The target is the Transferrin-binding protein B C-lobe/N-lobe beta barrel domain-containing protein from Rhodobacterales.

Target sequence: MYSATKTSLLFIGALGLAGCDDTSDDNEFDTTFSSFAEIEAALEPDLSAIVQEDGTLIDNASQISDSEDFETITAGSVTYNGAVIAEESDDGGTLIGQIEIVANLSNSRVEGTAGNFFHSNDGEVSGTLEGNSEFTQDVGTDGDHFEMQLTGELEILDTDYDTTLDLQGNFLDVDESADQVAGDADFDFGDDGPEYEQGAFQGSR

Starting minibinder sequence: SAAEAAAAREALRAFRAFRRTGDEEALERTLERNRDSRAARLMRAHLERLKARFGFRSPGFRAYARLLNVQMFLYVRFLSR

Computed backbone of the complex, before any changes:
Amino acid sequence: MYSATKTSLLFIGALGLAGCDDTSDDNEFDTTFSSFAEIEAALEPDLSAIVQEDGTLIDNASQISDSEDFETITAGSVTYNGAVIAEESDDGGTLIGQIEIVANLSNSRVEGTAGNFFHSNDGEVSGTLEGNSEFTQDVGTDGDHFEMQLTGELEILDTDYDTTLDLQGNFLDVDESADQVAGDADFDFGDDGPEYEQGAFQGSR
Amino acid sequence: SAAEAAAAREALRAFRAFRRTGDEEALERTLERNRDSRAARLMRAHLERLKARFGFRSPGFRAYARLLNVQMFLYVRFLSR
């Protein structure tokens, strides 16, 4: 049944780069935004991107990618660019940043970098988080998914924290096979650092 | 509105607790308590559709719970005000 398809999940246009740019300058983490407000504006969805005309949430069940969907991608790897966002506990503010996720289709590896962070109250947060993992291939209803821990040191208000960002994501077929990635984002700044509630991330190629 | 934003945040926190514990009854109590909230109505309607399709204990529910978390996070953050 062909229907008026909405961008179903997250933002598309602001970070919807063609996903095959990783062959030119692959050691560069591109920062496209220079402020909290720019990233926030890029993340803000229209209501129609989340809620259907019948008053229910858009049903993402048909968009979850699996190993058969990946077989249609002919590039050796694909790069997703996007954002991560989380709310600090006790109304402490919002942390927002950019992410880059590279999926290597020949060996089912994912690599991630997160950086260019801004906090709504504390300003720029310096540092980057990096990690890698394998994504799990599944032709069933779980689809292809990954869990990946990004680690590094983030500086907030002149204090350095050993920081972990746990991403748990699925690949999505929004406009073409596996053209988006989205899921849970869990920040941990250690026992002496700020506490965050579970956030979210998304990216597109 | 501030009232909608507060109710939406409460609903999302209850959903996250449900993901950790499996306590559907606690989630339903929170959603019923906030039944005038758009967030609670959206979440309740979507969970009923997922439950009808998969059941909360099915292998596929985990992926859809992640995506529901993303959708509701964006609603709470940007659209509940």
């Amino acid at each position: 049944m062909y229907s008026a398809t909405k961008t179903s999940l997250l933002f598309i246009g602001a970070l919807g780069l063609a996903g095959c740019d990783d062959t030119s300058d692959d050691n560069e983490f591109d920062t496209t935004f220079s402020s909290f407000a720019e990233i926030e504006a890029a993340l803000e969805p229209d209501l129609s991107a989340i809620v259907q005309e019948d008053g229910t949430l858009i049903d993402n069940a048909s968009q979850i990618s699996d190993s058969e969907d990946f077989e249609t991608i002919t590039a050796g790897s694909v790069t997703y660019n996007g954002a991560v966002i989380a709310e600090e506990s006790d109304d402490g503010g919002t942390l927002i940043g950019q992410i880059e996720i590279v999926a290597n289709l020949s060996n089912s590896r994912v690599e991630g970098t997160a950086g260019n962070f801004f906090h709504s109250n504390d300003g720029e947060v310096s540092g980057t988080l990096e990690g890698n993992s394998e994504f799990t291939q599944d032709v069933g209803t779980d689809g292809d998914h990954f869990e990946m821990q990004l680690t590094g040191e983030l500086e907030i208000l002149d204090t350095d924290y050993d920081t972990t960002l746990d991403l748990q994501g699925n690949f999505l077929d929004v406009d073409e096979s596996a053209d988006q990635v989205a899921g849970d984002a869990d920040f941990d700044f250690g026992d002496d650092g700020p506490e965050y509630e579970q956030g979210a991330f998304q990216g597109s190629r | 509105s501030a009232a909608e934003a507060a109710a939406a945040r409460e609903a999302l926190r209850a959903f996250r607790a449900f993901r950790r514990t499996g306590d559907e009854e606690a989630l339903e109590r929170t959603l019923e308590r906030n039944r005038d909230s758009r967030a609670a109505r959206l979440m309740r309607a979507h969970l009923e559709r997922l439950k009808a399709r998969f059941g909360f204990r099915s292998p596929g529910f985990r992926a859809y719970a992640r995506l529901l978390n993303v959708q509701m996070f964006l609603y709470v953050r940007f659209l509940s005000r």

All structures and binding effects described here are computed predictions, not experimental measurements.

The first mutant, R49I in binder helix 3 with Q71H in helix 4, is expected to reduce affinity sharply. R49 hydrogen-bonds to target T56 and the L57 backbone, and Q71 to the target I58 backbone. Both replacements only graze the target and the binder shifts, suggesting that these bonds help anchor it. The starting design remains the running best.

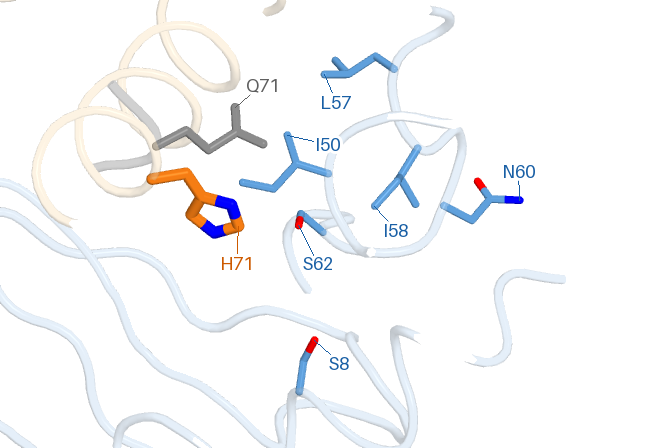
Q71H, with the old side chain in gray, the new one in orange and target residues, including I50, I58 and S62, in blue. The close-ups each come from a single predicted structure, whose polar contacts are dashed; a bond that most other predictions lack is treated as absent in the text.

Combining R13W in helix 1 with F73W in helix 4 is expected to reduce affinity greatly. R13 forms a salt bridge with target E197, which tryptophan cannot do, while F73 lies against target I85, A86, E87, G199 and A200. No reliable pose emerges, so the new contacts are unknown.

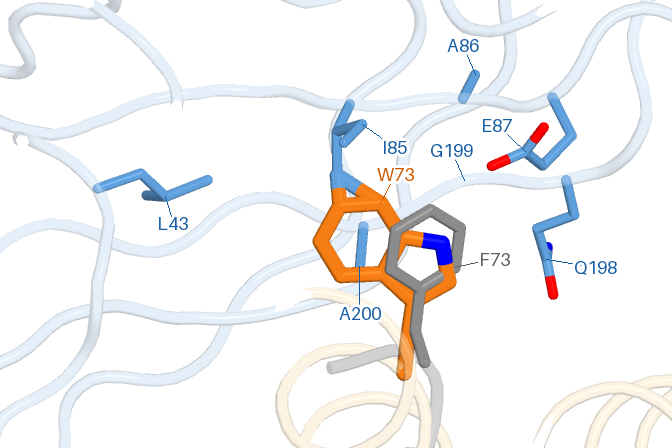
F73W beside target I85, A86, E87, G199 and A200.

For R16T, R49M and R66F, a steep reduction in affinity is expected. The arginines reach target E197 and Q198 (R16), T56 and L57 (R49), and Q168 to N170 (R66). Removing so much positive charge and hydrogen bonding probably suits this acidic target poorly, though the mutant cannot be placed with confidence.

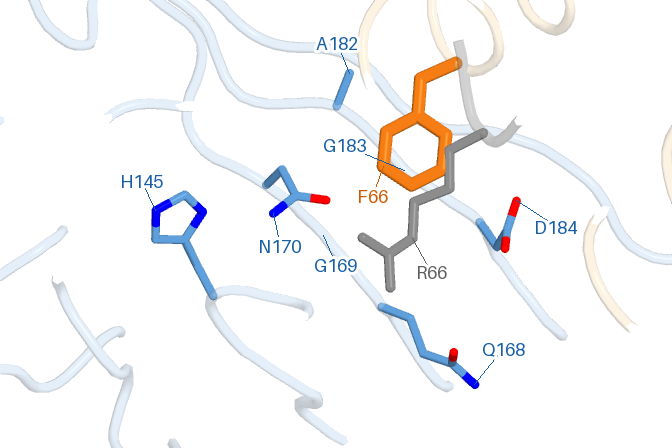
R66F near target Q168, G169, N170 and D184.

R13H, F73Y and F78T together are expected to reduce affinity substantially. H13 loses the bridge to target E197. Y73 keeps most of its packing and hydrogen-bonds to target E87, but the small T78 gives up phenylalanine's packing against target E40, L43, E44 and P45. The binder shifts, and the losses apparently outweigh the new bond.

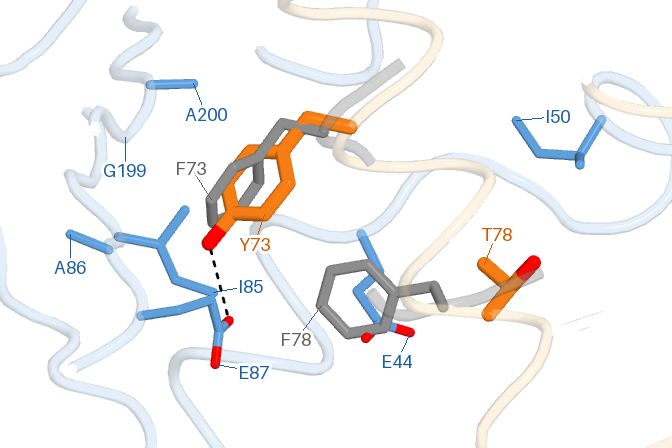
F73Y and F78T with target E44, I50, I85, E87 and A200.

The mutant with R9F, M72V and F78L is also expected to reduce affinity sharply. R9, in helix 1, has no stable contact, whereas M72 rests on target L57 and F78 on the patch around target P45. Smaller side chains may cover these surfaces less well, but the pose is too uncertain to tell.

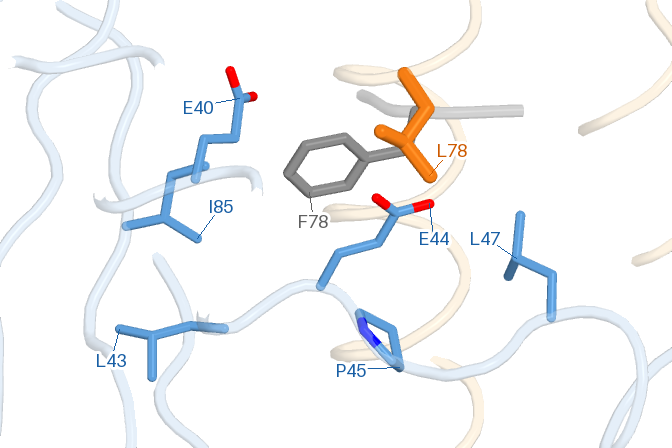
F78L near target E40, L43, E44 and P45.

With R9A, R13E and F54V, affinity is expected to fall markedly. Position 9 stays out of contact. E13 replaces the partner of target E197 with a like charge, and V54, in the loop before helix 4, no longer reaches target T141. Binder R16 also loses its bridge to E197, so weaker charge pairing is a plausible contributor.

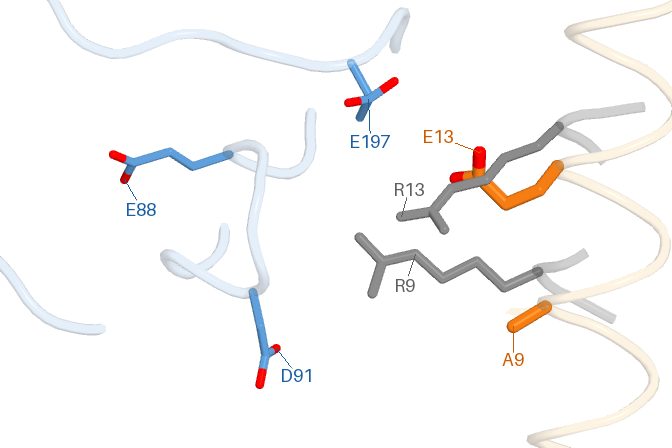
R13E and R9A with target E88, D91 and E197.

L67K, L68K and F78M, all in helix 4, are expected to reduce affinity severely. L67 nestles against target N60, I64 and L172, and L68 brushes target L57. No dependable pose is found, perhaps because lysine brings charge into largely nonpolar surroundings while position 78 loses its ring.

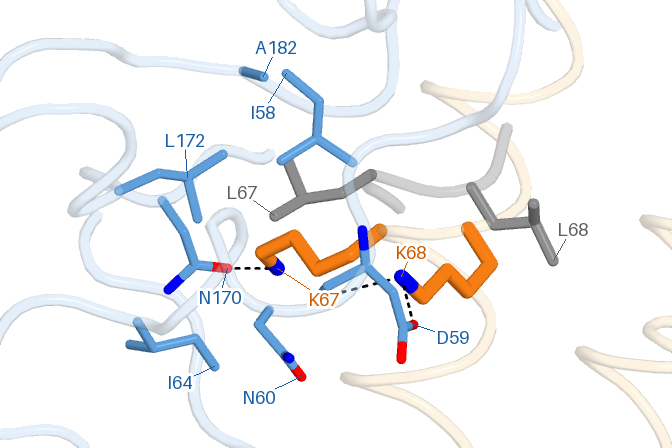
L67K and L68K among target I58, N60, I64 and L172.

A large reduction in affinity is expected from R9E, F73R and F78Y. Arginine replaces the ring that covers the target strands at I85 and A200, which may disrupt nonpolar packing. Without a trustworthy pose, its effect cannot be separated from those of the other substitutions.

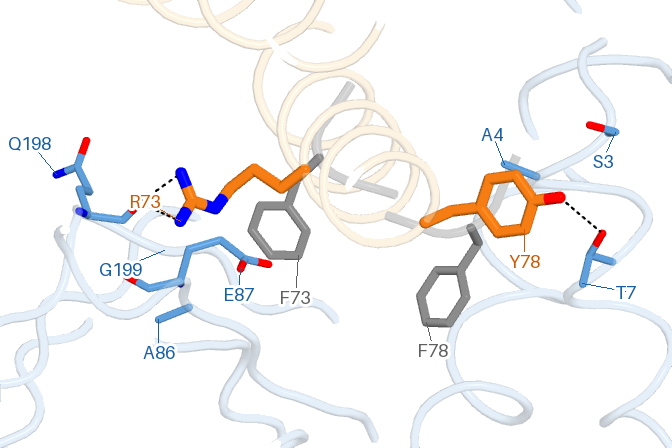
F73R and F78Y with target A86, E87, Q198 and G199 among the residues drawn.

Pairing H46R in helix 3 with L79F in helix 4 is expected to enhance affinity. R46 keeps histidine's packing on target L57 and D59 and adds hydrogen bonds to the L57 and I58 backbone, while binder R49 lets go of target T56. Leucine 79 touches only target L47, but phenylalanine also covers P45 and I50. Either gain could be responsible, and this mutant becomes the running best.

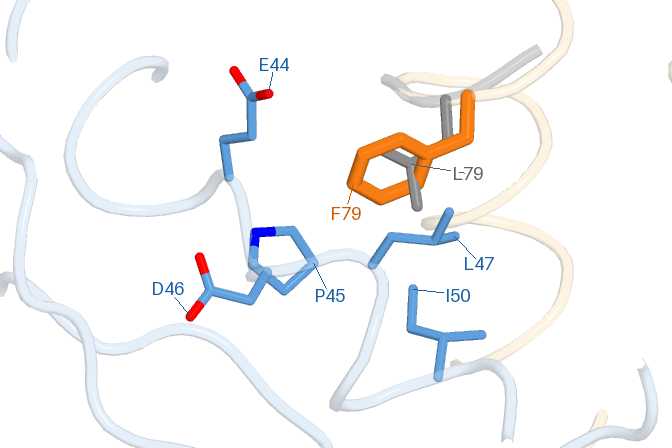
L79F against target P45, L47 and I50.

R16K with Y64Q is expected to leave affinity about the same. K16 trades the salt bridge with target E197 for one with D186 and still packs on Q198. Q64, in helix 4, keeps tyrosine's contact with target A61 and hydrogen-bonds to the N60 and A61 backbone. Gains and losses seem to balance, and neither substitution is kept.

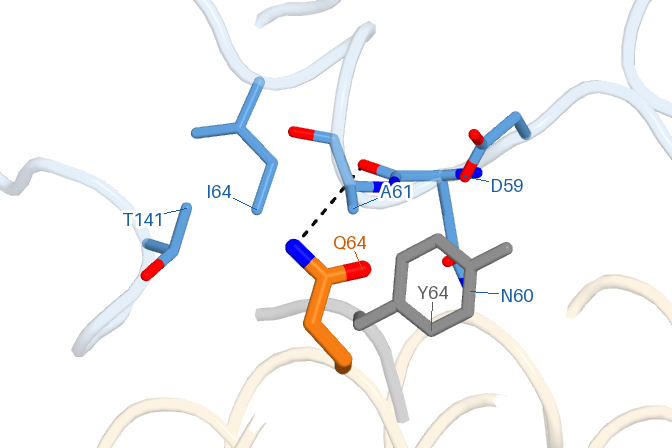
Y64Q near target D59, N60, A61 and I64.

When Y64Q accompanies S80Q instead, affinity is expected to drop sharply. Q64 again packs on target A61 and bonds to its backbone, while position 80, in the binder's tail, has no stable contact before or after. Helix 1 loses some packing on target E197 and Q198, but the contacts do not explain so large a drop.

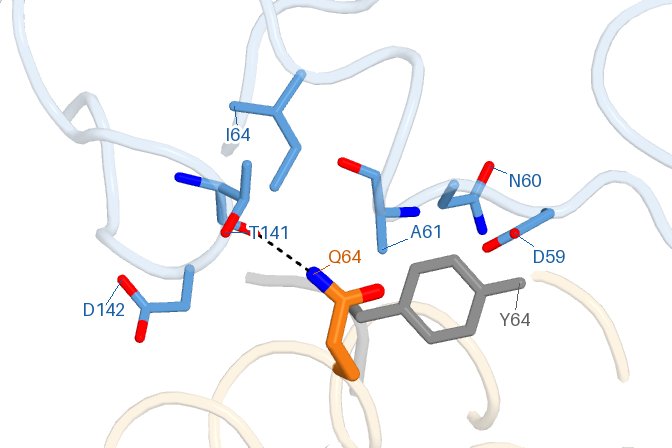
Y64Q beside target N60, A61, I64 and T141.

R46K, A63L and N69M are expected to reduce affinity greatly. K46 still touches target L57 but lacks arginine's backbone bonds. L63 moves from target D142 to I64 and T141, and nonpolar M69 loses asparagine's bonds to target D184 and G199. The binder shifts and its bridges to target E197 break, consistent with the loss of polar anchors.

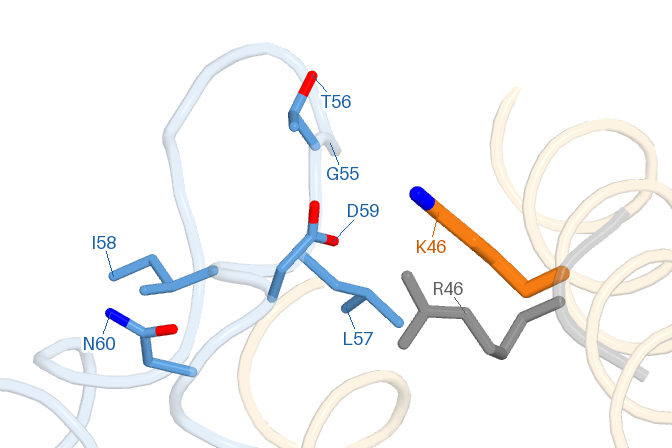
R46K along target T56, L57, I58 and D59.

For L42F in helix 3 with F73W, the expectation is much reduced affinity. F42 slides from target V51, T56 and L57 to L57, I58 and D59. W73 touches the same residues as phenylalanine, yet binder R13 and R16 lose their bridges to target E197. The added bulk at either site may unseat helix 1.

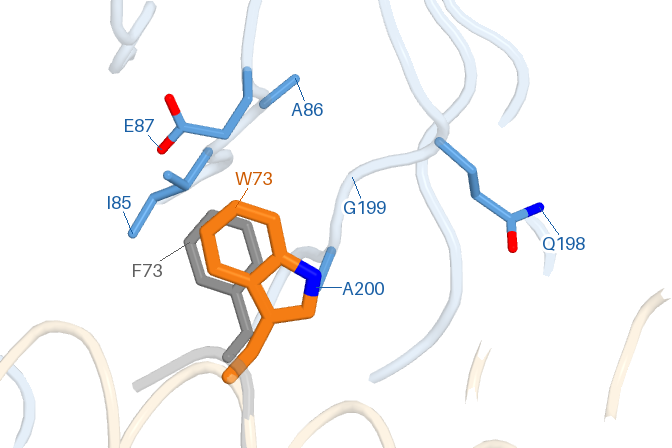
F73W over target I85, A86, E87, G199 and A200.

Little change in affinity is expected from N69K, L74V and F78Y. K69 pairs with target D184 by charge and retains the G199 backbone bond. V74 leaves target P45 for L47, S48 and V51, while Y78 keeps a ring against target E40 and E44 and hydrogen-bonds to E40. The pose shifts, but the replacements seem to fill similar roles. The running best is unchanged.

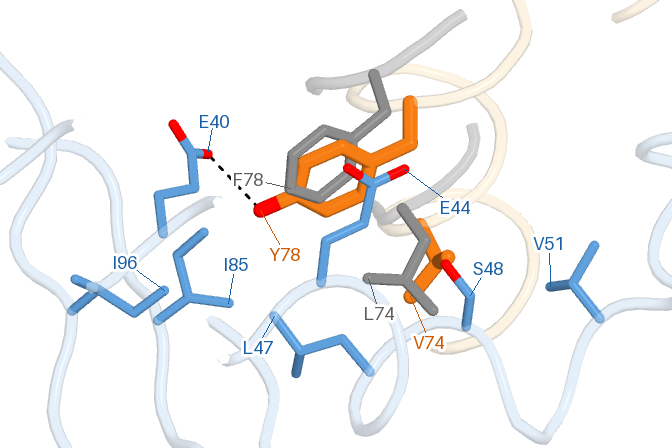
F78Y and L74V with target E40, E44, L47, S48 and V51.

Together, R16K, G60N and N69H are expected to enhance affinity. K16 holds target Q198 but gives up the E197 bridge. N60, early in helix 4, loses glycine's backbone bond to target T141, though binder P59 and R62 now engage that residue. H69 preserves the hydrogen bond to target D184 and trades the G199 bond for packing on Q198. No single substitution can be credited, and all three carry into the new running best.

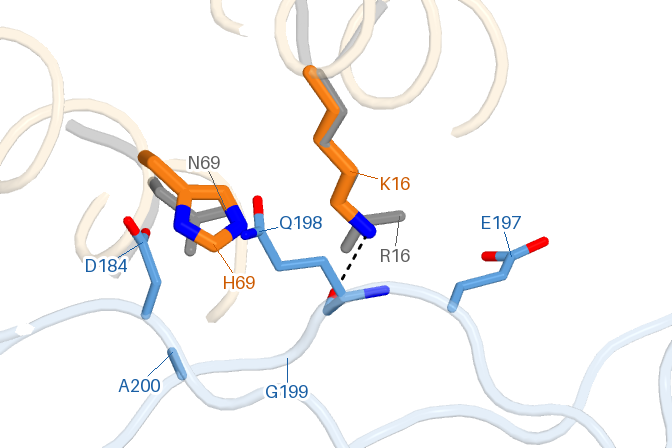
N69H and R16K near target D184, E197, Q198 and G199.

R49E, L74T and F79H are expected to have little effect on affinity. Position 49 now has no stable contact as either residue. T74 exchanges packing on target F11 and P45 for contact with S48 and V51 and a bond to the L47 backbone. H79 swaps its nonpolar contacts for a bond to target S48. The new bonds may offset the lost packing, and the mutant is not adopted.

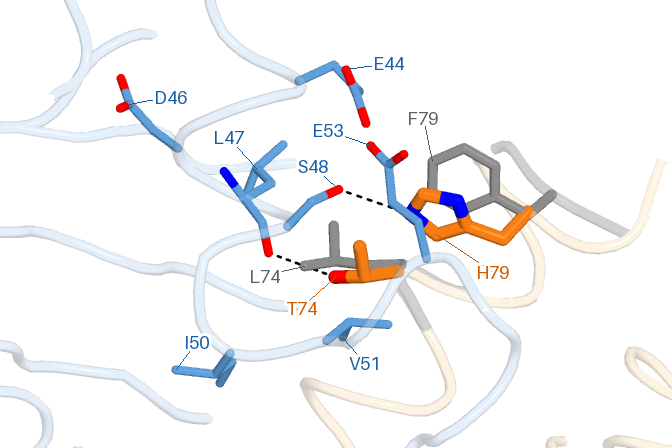
F79H and L74T around target L47, S48, I50 and V51.

The pair L74I and F78L is expected to reduce affinity drastically. Both original residues press on target P45, and F78 also meets target E40, E44 and I85. The new pose is unreliable. Since position 74 has accepted other branched residues, the missing ring at 78 is the likelier cause.

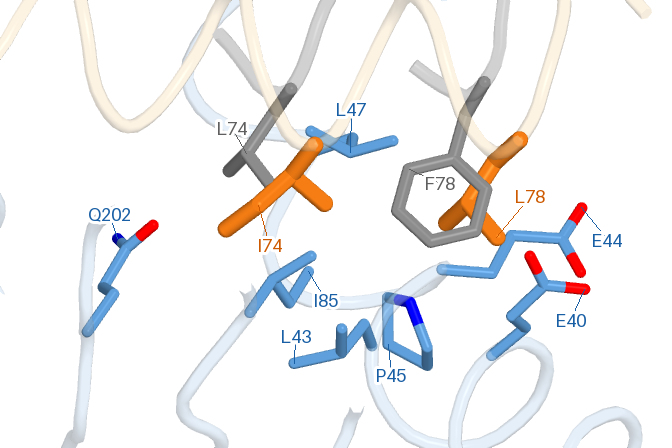
F78L and L74I near target E40, E44, P45 and I85.

With H69Y, L74T and R77F, reduced affinity is expected. Y69 bonds to the target Q198 backbone but loses D184, and T74 again bonds to the target L47 backbone. F77 still packs on target I85 and T94 but cannot form arginine's salt bridges to E40 and E87. Losing these acidic partners probably explains the decline, and the running best stands.

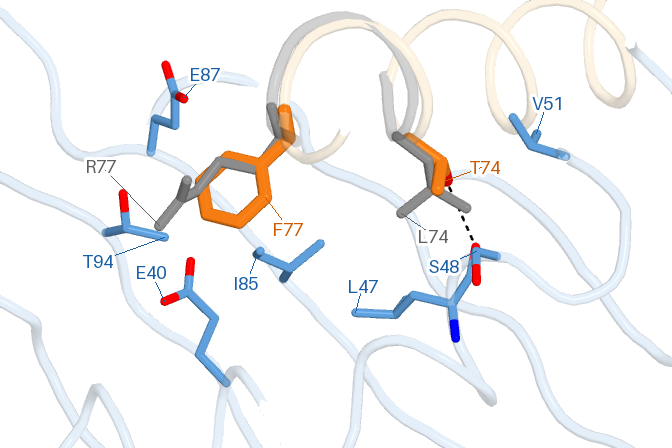
R77F and L74T with target E40, L47, I85, E87 and T94.

The best design overall carries R16K, H46R, G60N, N69H and L79F. Its interface is modelled with confidence, and it is expected to bind far more tightly than the starting design.

Final sequence: SAAEAAAAREALRAFKAFRRTGDEEALERTLERNRDSRAARLMRARLERLKARFGFRSPNFRAYARLLHVQMFLYVRFFSR

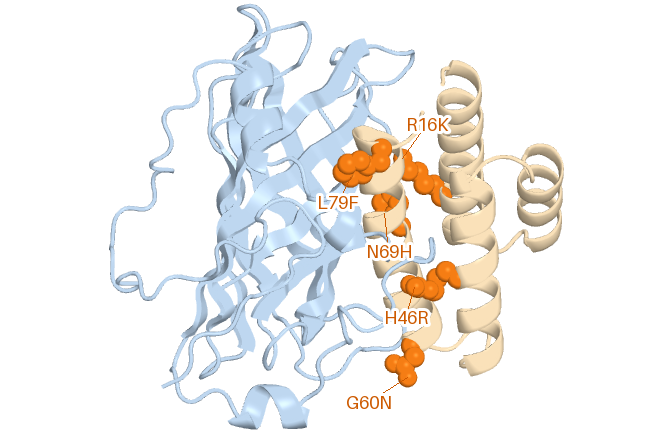
The final complex, with the target in pale blue, the binder in pale orange and the side chains that differ from the start as orange spheres.

The predictions favor a binder whose helix 4 carries a nonpolar core edged by basic and hydrogen-bonding residues, although grouped substitutions leave individual contributions uncertain. In that core, L67 meets target I64 and L172, V70 and F73 cover the strands around target A200, and aromatic rings at 78 and 79 lie beside target P45. Around it, the favored arrangement has R13 at target E197, R62 at D142, R66 at N170 and D184, and R77 at E40 and E87. Position 69 suits a donor to target D184, such as histidine, asparagine or lysine, while R46 and Q71 hold the target backbone at L57 and I58. Lysine serves at 16, and position 74 tolerates smaller residues in some combinations. The predictions argue against removing partners of the target's acidic residues, putting charge at 67 or 73, enlarging F73 and taking the ring from 78.